The target is a putative transcriptional regulator of the AsnC family from Gammaproteobacteria.

Target sequence: MISEKDEELLSILRCNARASVSDIARALNVSRTAIQNRINKLESNGVIKSYSVELGSNYSKHLITINVSLKVKPNLREQICITLRKTHQISHIYSISGEYDLLIVLQIQSLKHLSAILDHICNLDGVERTNSSIILDAIFER

Starting minibinder sequence: GREMQEAINLAFELARVVGRVYYKGPRETKAEIRELIDVGRRFLRAYAAYKATGEKQEKADQLFEYIEEEEAKALELVEEILRAN

The predicted pose of the binder on its target:
């Protein structure tokens, strides 16, 4: 169960993950030891999964996102996913409903190796059909 | 628009064919060479139709320029292989 104090702590960290224990303790009017113990607890129980960085738009606006839908033979689906997991340009693999079975999200800095990546994916044993699309613009994101 | 979407679809089809020709090595078949030429022509036609619309889209334009260059490299490789035989 997440307490109201834990919610306040998480809110501060989501706005500034580099906030010091001292600053947080001051903001929440509790001891530094109480804050450290709460952070440790939230990390140990998995409420805080990881810390990461959000890259600025000047760096990230150059990323090219390509979605590749795959229709796959059911008996080879697991092997296909294991192999695709090794491709570092693939940021996400989703199981989907409808005409296709898997959705792969490629995030790449340049198109330089696109033909090689698509050839690798499309020729995996068990891949019957693919459909590729490029994200042209992020009209909005929440 | 519709012209852009058709060109995008053909660009990805061409990318797959270029990949087969370029990265499988020198074992190209007559069928793969014919497919490269046929898909390449269809892409260039769709790309020309897209350009005629005056529409500009940064990501699509990057894709089209990339694929046009990749096809040219793949055709050069095919010609070298055929000349060596």
């Amino acid at each position: 169960m997440i307490s109201e104090k834990d919610e306040e702590l998480l809110s501060i960290l989501r706005c500034n993950a580099r906030a010091s224990v001292s600053d947080i303790a001051r903001a929440l009017n509790v001891s530094r030891t109480a804050i450290q113990n709460r952070i440790n607890k939230l990390e140990s129980n998995g409420v805080i999964k990881s810390y990461s960085v959000e890259l600025g738009s000047n760096y990230s606006k150059h990323l090219i996102t390509i979605n590749v839908s795959l229709k796959v033979k059911p008996n080879l689906r697991e092997q296909i996913c294991i192999t695709l997991r090794k491709t570092h340009q693939i940021s996400h693999i989703y199981s989907i409903s409808g005409e296709y079975d898997l959705l792969i999200v490629l995030q790449i800095q340049s198109l330089k190796h696109l033909s090689a990546i698509l050839d690798h994916i499309c020729n995996l044993d068990g891949v019957e059909r693919t459909n590729s699309s490029i994200i042209l613009d992020a009209i909005f994101e929440r | 628009g519709r012209e852009m979407q058709e060109a995008i679809n053909l660009a990805f089809e061409l990318a797959r064919v270029v990949g087969r020709v370029y990265y499988k090595g020198p074992r190209e078949t007559k069928a793969e060479i014919r497919e490269l030429i046929d898909v390449g022509r269809r892409f260039l036609r769709a790309y020309a139709a897209y350009k005629a619309t005056g529409e500009k889209q940064e990501k699509a334009d990057q894709l089209f320029e990339y694929i046009e260059e990749e096809e040219a490299k793949a055709l050069e490789l095919v010609e070298e292989i055929l000349r060596a035989n």

All structures and binding outcomes here are computed predictions of the interface and its quality, and none has been tested by experiment.

## Mutant 1: p.Phe12Tyr

As long as p.Phe12Tyr is included, the binder is predicted to fall far short of the starting design, which serves as the first reference. Binder Phe12, on helix 1, lies against target Ile66, Leu118, Ser132, Ser133 and Ile134. The tyrosine mutant yields no reliable binding geometry, possibly because its hydroxyl is hard to accommodate in this largely nonpolar patch. Phe12 stays.

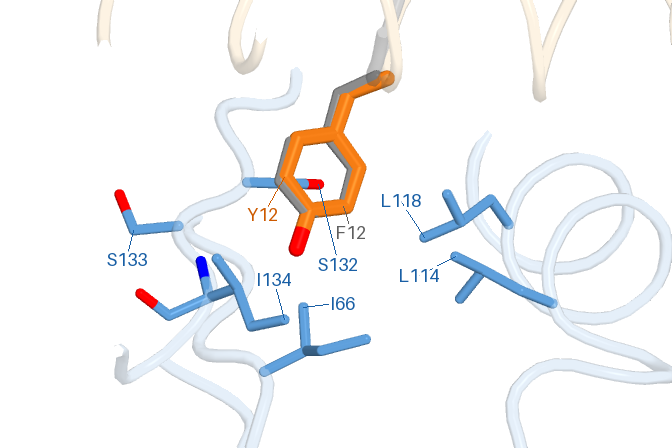
Close-up of p.Phe12Tyr, with the old side chain in gray, the new one in orange, and target residues including Ile66, Leu118 and Ile134 in blue. Each close-up shows one of several predicted models, with close polar atoms joined by dashes; a bond that most other predictions lack is treated as absent in the text.

## Mutant 2: p.Met4Ile and p.Lys59Trp

For the variant with p.Met4Ile and p.Lys59Trp, the predicted strength of binding shrinks sharply. In the reference, binder Met4 (helix 1) and Lys59 (helix 3) both touch target Leu136, and Lys59 also reaches target Ile64. The mutant cannot be placed with confidence. Stiffer side chains may fit poorly here, but neither substitution can be blamed individually, and both are dropped.

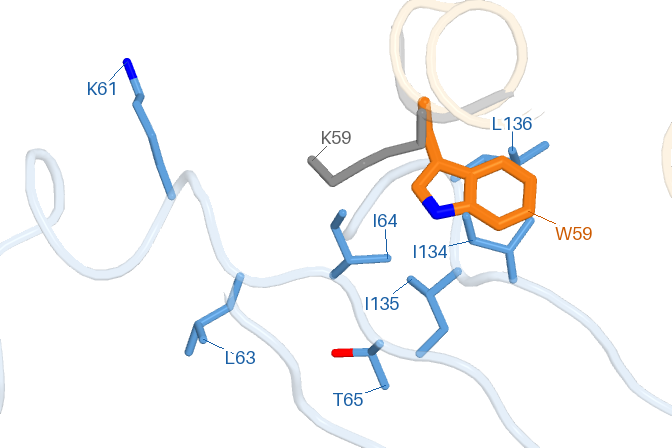
The p.Lys59Trp substitution, laid onto the reference pose, near target Ile64, Ile134 and Leu136.

## Mutant 3: p.Gln62Glu and p.Phe64Leu

With p.Gln62Glu and p.Phe64Leu, both on helix 3, the binder is predicted to hold the target more firmly. Binder Gln62 only grazes target Ile64 and Leu111, whereas Glu62 rests against Leu111 and hydrogen-bonds to target His62. Binder Lys59 also gains contact with His62 and a hydrogen bond to the backbone of target Leu63.

Binder position 64 has no lasting target contact before or after. The carboxylate, a good hydrogen-bond acceptor, is thus the likelier contributor, although the pair is not separated. This mutant becomes the reference.

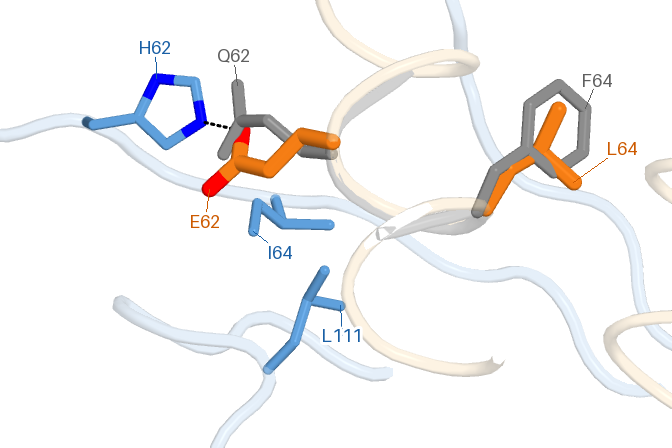
The p.Gln62Glu and p.Phe64Leu substitutions with target His62, Ile64 and Leu111.

## Mutant 4: p.Gln57His

Introduced into the binder, p.Gln57His lowers the predicted affinity. Binder Gln57, in a loop, contacts target Leu136 and hydrogen-bonds to its backbone. Histidine preserves these interactions and adds packing and a hydrogen bond with target Asp137, while binder Lys59 loses touch with target His62. The contacts do not clearly explain the decline, and Gln57 is retained.

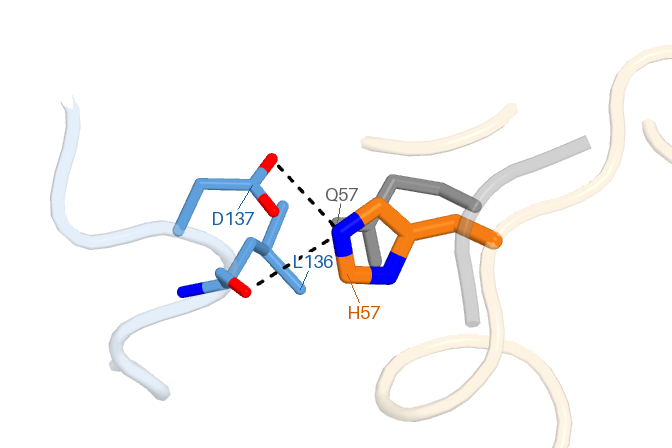
Close-up of p.Gln57His beside target Leu136 and Asp137.

## Mutant 5: p.Tyr23Arg

The p.Tyr23Arg mutant is classified as affinity-enhancing in the prediction. Binder Tyr23, on helix 1, sits against target Ser115 and Ala116. Arginine instead reaches target Asp119 and Asn123, forming a salt bridge with the aspartate. Pairing a long, positive side chain with this acidic spot on the target helix plausibly accounts for the gain. Elsewhere, binder Lys59 trades its contact with target His62 for a hydrogen bond to the backbone of target Lys61. The reference now carries Arg23 along with Glu62 and Leu64.

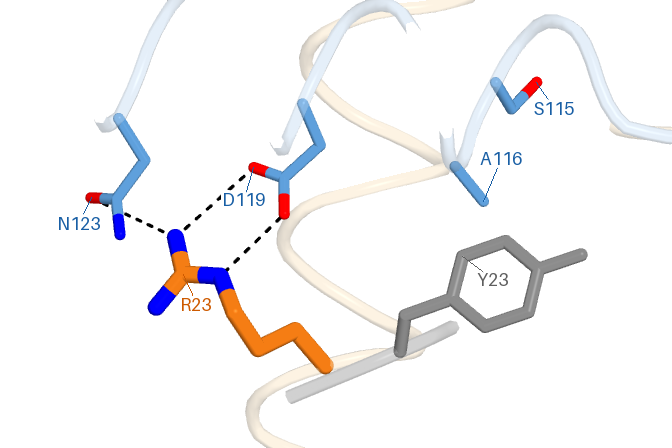
The p.Tyr23Arg substitution with target Ser115, Ala116, Asp119 and Asn123.

## Mutant 6: p.Arg16Leu

When p.Arg16Leu is included, the binder is expected to track the reference closely. Binder Arg16, on helix 1, touches target Cys122, while leucine touches target Leu118 instead. Exchanging one packing partner for another appears to be an even trade, suggesting that the charge contributes little here. The reference keeps Arg16.

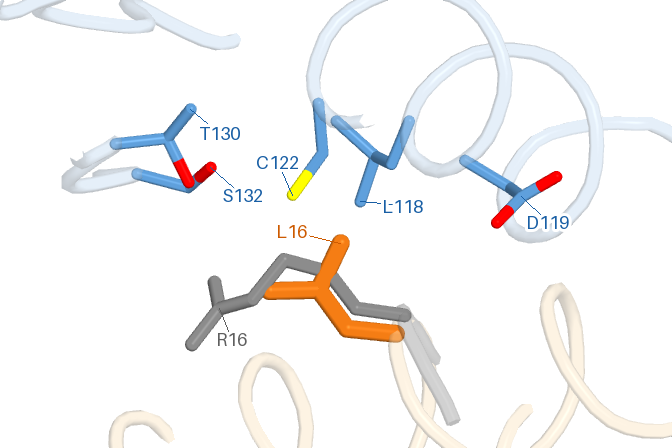
Close-up of p.Arg16Leu near target Leu118, Asp119 and Cys122.

## Mutant 7: p.Leu63Phe

For the p.Leu63Phe variant, modelled binding weakens greatly. Binder Leu63, on helix 3, makes a nonpolar contact with target Ile134, and no trustworthy complex emerges with phenylalanine. Since both side chains are hydrophobic, the size or flat shape of the ring is the probable obstacle. Leu63 is kept.

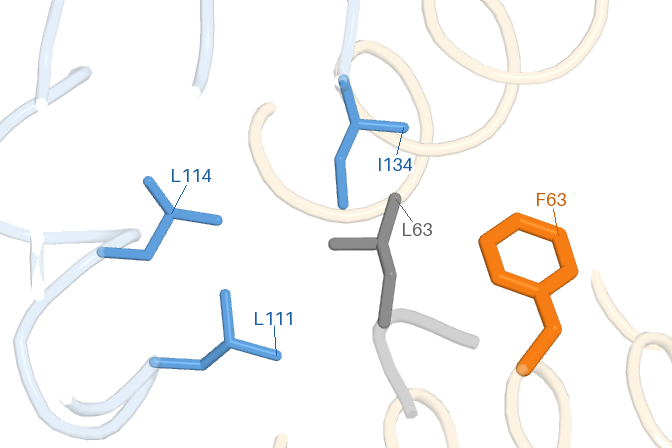
The p.Leu63Phe substitution, superimposed on the reference pose, with target Leu111, Leu114 and Ile134.

## Mutant 8: p.Ala15Tyr and p.Tyr66Met

With p.Ala15Tyr and p.Tyr66Met, the modelled binder holds the target far less firmly. Binder Ala15, on helix 1, scarcely reaches target Ser115 and Leu118, whereas tyrosine presses against target Leu114 and Ser115. On helix 3, binder Tyr66 contacts target Leu111 and Lys112 and hydrogen-bonds to the Leu111 backbone; methionine retains only the Leu111 packing. The lost bond, crowding at position 15, or both could be responsible. Neither substitution is adopted.

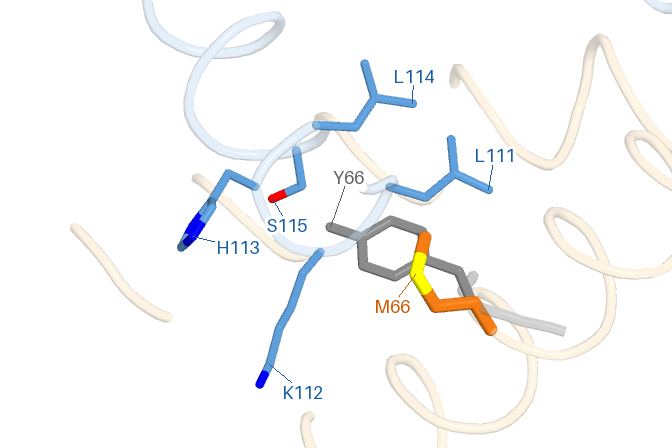
Close-up of p.Tyr66Met with target Leu111 through Ser115.

## Mutant 9: p.Val18His and p.Glu62Leu

Introduced together, p.Val18His and p.Glu62Leu give a computed affinity that is severely compromised. Binder Val18, on helix 1, rests on target Ser115, while histidine merely brushes target Asp119. Leucine at binder position 62 all but loses the contact that glutamate makes with target Leu111. Binder Glu70 gains a hydrogen bond to target Ser115, but binder Lys59 loses its bond to the target Lys61 backbone. Looser packing at either site may contribute, and the reference stands.

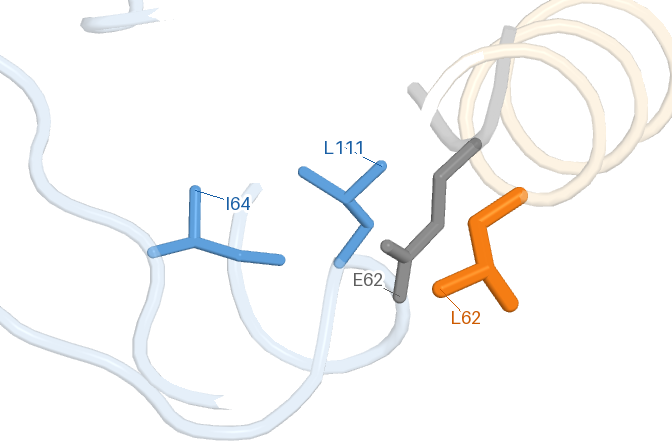
The p.Glu62Leu substitution beside target Ile64 and Leu111.

## Mutant 10: p.Phe12Tyr and p.Ala15Met

The mutant combining p.Phe12Tyr and p.Ala15Met is predicted to be strongly affinity-reducing. Binder Tyr12 still contacts target Leu118 and Ser132 and bonds to the Ile134 backbone, but gives up phenylalanine's packing with target Ile66, Ser133 and Ile134. Binder Met15 engages target Leu114, Ser115 and Leu118, going well beyond alanine's reach. Meanwhile, binder Ile8 parts from target Ile134, and binder Tyr66 from target Lys112. The new contacts apparently cannot offset the disturbed packing, and the pair is discarded.

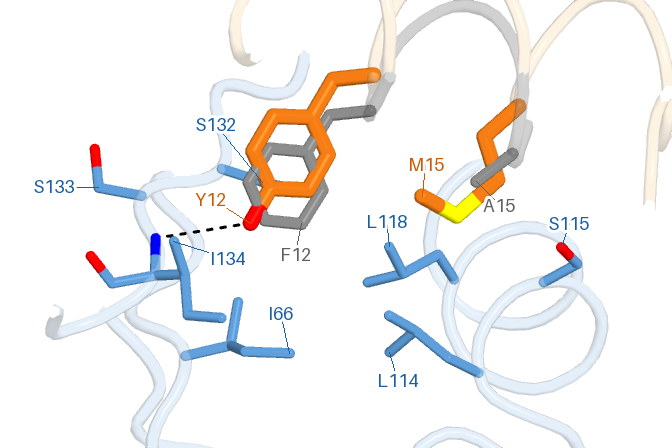
The p.Phe12Tyr and p.Ala15Met substitutions among target Ile66, Leu114, Ser115, Leu118 and Ile134.

## Mutant 11: p.Ala60Phe

As long as it carries p.Ala60Phe, the binder is expected to underperform the reference by a wide margin. Binder Ala60, on helix 3, has only marginal contact with target Leu136, and phenylalanine adds nothing to it. Binder Ile8 loses target Ile134, and binder Lys59 loses its bond to the target Lys61 backbone. The extra bulk may shift how the binder sits, and Ala60 remains.

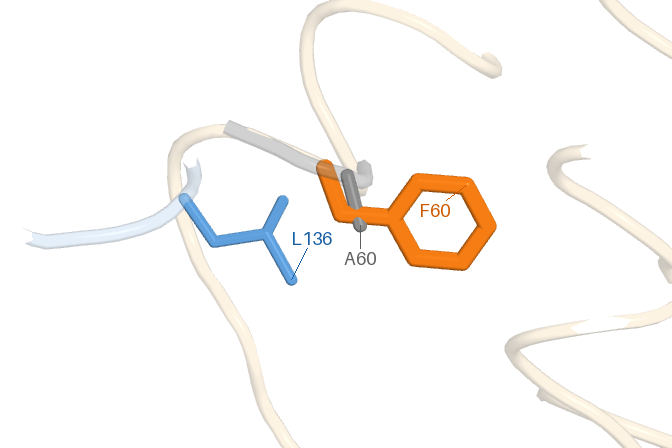
Close-up of p.Ala60Phe with target Leu136.

## Mutant 12: p.Met4Leu and p.Ile8Tyr

For the variant with p.Met4Leu and p.Ile8Tyr, computed binding strength drops steeply. Binder Met4 and Ile8, a turn apart on helix 1, cover target Leu136 and Ile134, respectively. The mutant has no dependable docked arrangement. A large ring with a polar tip may suit this aliphatic surface poorly, although an effect of the leucine cannot be excluded. Both original residues stay.

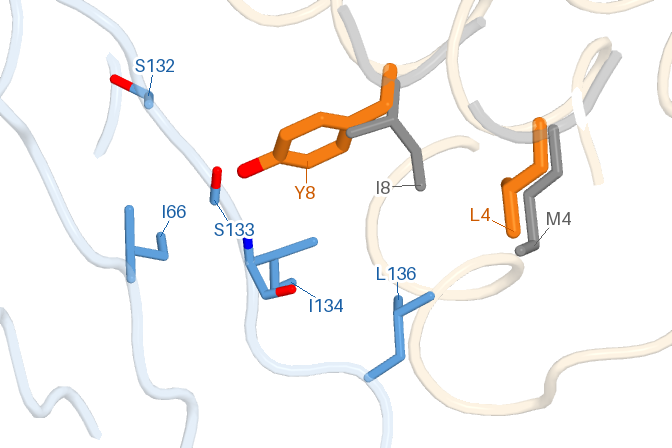
The p.Met4Leu and p.Ile8Tyr substitutions, laid onto the reference pose, near target Ile66, Ile134 and Leu136.

## Mutant 13: p.Tyr66Arg

With p.Tyr66Arg, the binder's predicted hold on the target is much weaker. Binder Tyr66 combines packing against target Leu111 and Lys112 with a hydrogen bond to the Leu111 backbone, and its replacement leaves the binder's placement uncertain. Arginine can donate hydrogen bonds, but it lacks the aromatic ring and would bring positive charge near target Lys112, either of which may matter. Tyr66 is retained.

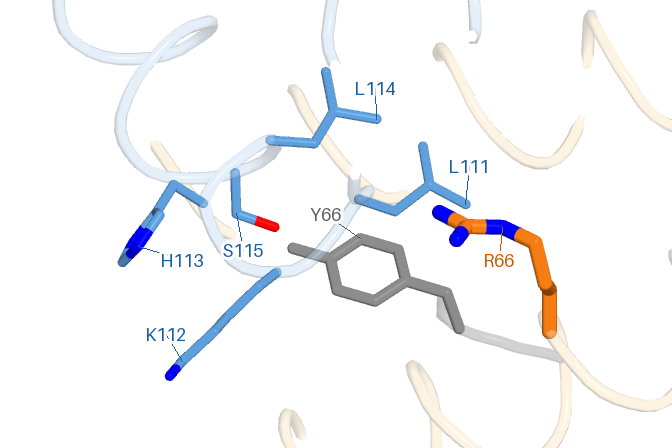
The p.Tyr66Arg substitution, overlaid on the reference pose, with target Leu111 through Ser115.

## Mutant 14: p.Ala60Ile

Placed in the binder, p.Ala60Ile gives a reduced predicted affinity. Isoleucine makes the contact with target Leu136 that alanine only approaches. Hydrogen bonds also appear between the binder Ala15 backbone and target Ser115, and between binder Lys59 and the target Ile135 backbone.

However, target Leu136 loses its packing with binder Met4 and its backbone bond with binder Gln57, and binder Ile8 again leaves target Ile134. As with phenylalanine, a larger residue here seems to displace existing contacts, so alanine stays.

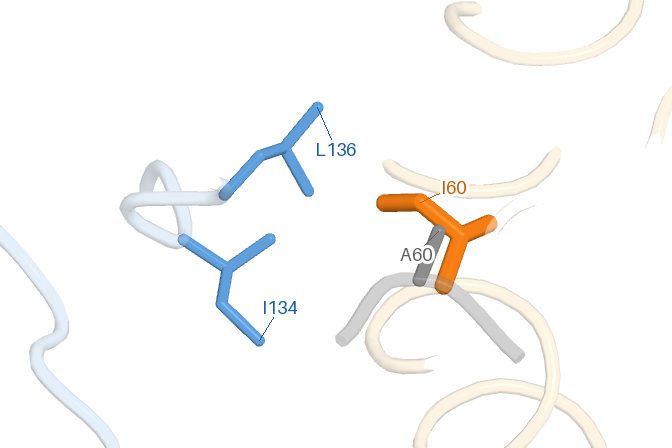
Close-up of p.Ala60Ile with target Ile134 and Leu136.

## Mutant 15: p.Phe12Tyr

Made alone in the current reference, p.Phe12Tyr has a computed classification of strongly affinity-reducing. Tyrosine preserves phenylalanine's contacts with target Ile66, Leu118, Ser132 and Ser133, but exchanges packing against target Ile134 for a hydrogen bond to its backbone. Binder Ile8 also loses Ile134, while binder Glu70 gains a bond to target Ser115. Polar bonds appear to be a poor replacement for nonpolar cover of Ile134. The tyrosine is sufficient for a large predicted loss without p.Ala15Met, and is not kept.

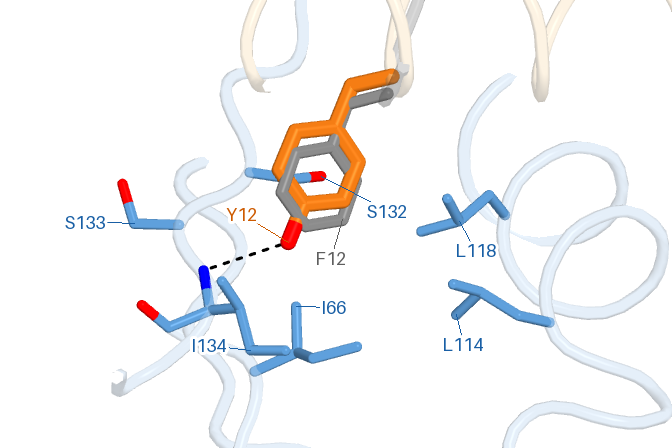
The p.Phe12Tyr substitution among target Ile66, Leu118, Ser132, Ser133 and Ile134.

## Mutant 16: p.Tyr66Ala and p.Glu70Leu

As long as p.Tyr66Ala and p.Glu70Leu are present, the binder is predicted to trail far behind the reference. Alanine removes the side chain with which binder Tyr66 engages target Leu111 and Lys112, while binder Glu70, a turn further along helix 3, only skims target Ser115. No convincing complex is obtained. Loss of the tyrosine is a plausible cause, but the effects are not separated, and neither substitution goes forward.

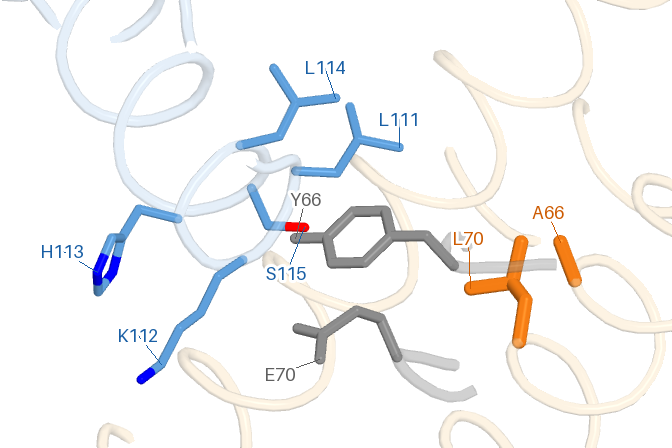
The p.Tyr66Ala and p.Glu70Leu substitutions, superimposed on the reference pose, with target Leu111 through Ser115.

## Mutant 17: p.Glu70Phe

For the p.Glu70Phe variant, the expected strength of binding shrinks markedly. Although binder Glu70 hardly meets target Ser115, phenylalanine leaves the binding mode unresolved. So faint a contact does not explain the result; a charged residue may simply suit this edge of the interface better than a hydrophobic ring. Glu70 is kept.

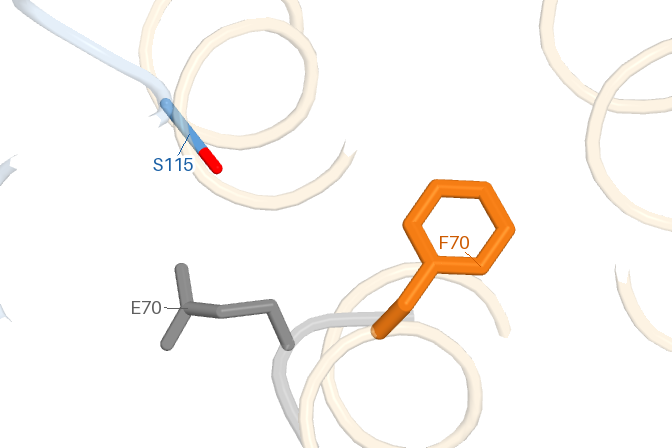
The p.Glu70Phe substitution, laid onto the reference pose, beside target Ser115.

## Mutant 18: p.Val18Lys

With p.Val18Lys, the binder is predicted to grip the target far less firmly. Binder Val18 sits against target Ser115, whereas lysine makes only glancing contact with it. Histidine also loses this packing in mutant 9, suggesting that a compact, nonpolar side chain fits better than a longer, polar one. The reference is unchanged.

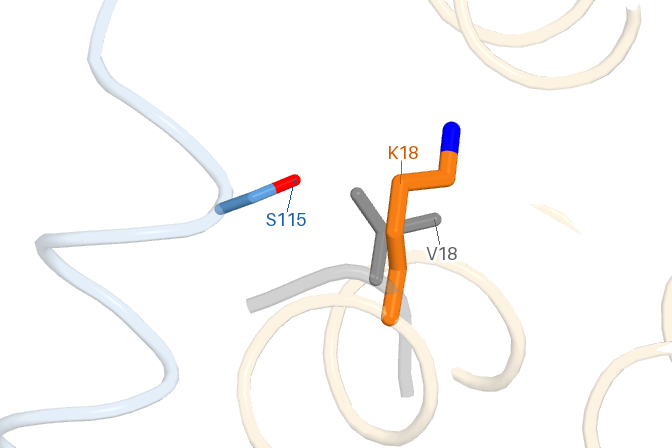
Close-up of p.Val18Lys with target Ser115.

## Final design and target preferences

The best design overall is mutant 5, which carries p.Tyr23Arg, p.Gln62Glu and p.Phe64Leu. It is predicted to bind far better than the starting design, and its interface is modelled with confidence.

Final sequence: GREMQEAINLAFELARVVGRVYRKGPRETKAEIRELIDVGRRFLRAYAAYKATGEKQEKADELLEYIEEEEAKALELVEEILRAN

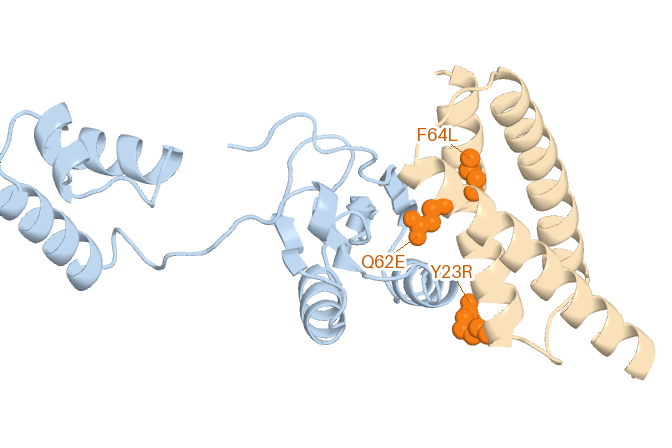
The whole final complex, with the target in pale blue, the binder in pale orange, and the side chains from p.Tyr23Arg, p.Gln62Glu and p.Phe64Leu as orange spheres.

The predictions favor a closely fitted nonpolar center over target Ile66, Leu118, Ile134 and Leu136. The binder supplies it with phenylalanine at position 12, aliphatic Ile8 and Leu63 against target Ile134, and Met4 against target Leu136. Alongside, they favor a compact valine at binder position 18 and tyrosine at 66, which offers both a ring and a hydrogen bond to target Leu111.

Around this center, the predictions favor polar binder residues: arginine at 23 opposite target Asp119, glutamate at 62 (tested together with Leu64), Gln57 and Lys59 bonding to the target backbone, and glutamate at 70. Binder position 16 accepts either arginine or leucine.

The changes to avoid, according to the predictions, are a hydroxyl on the ring at binder position 12, added bulk at 60, phenylalanine at 63 or 70, lysine at 18, histidine at 57, and replacement of Tyr66. New contacts do not improve predicted binding in any mutant that also gives up packing against target Ile134.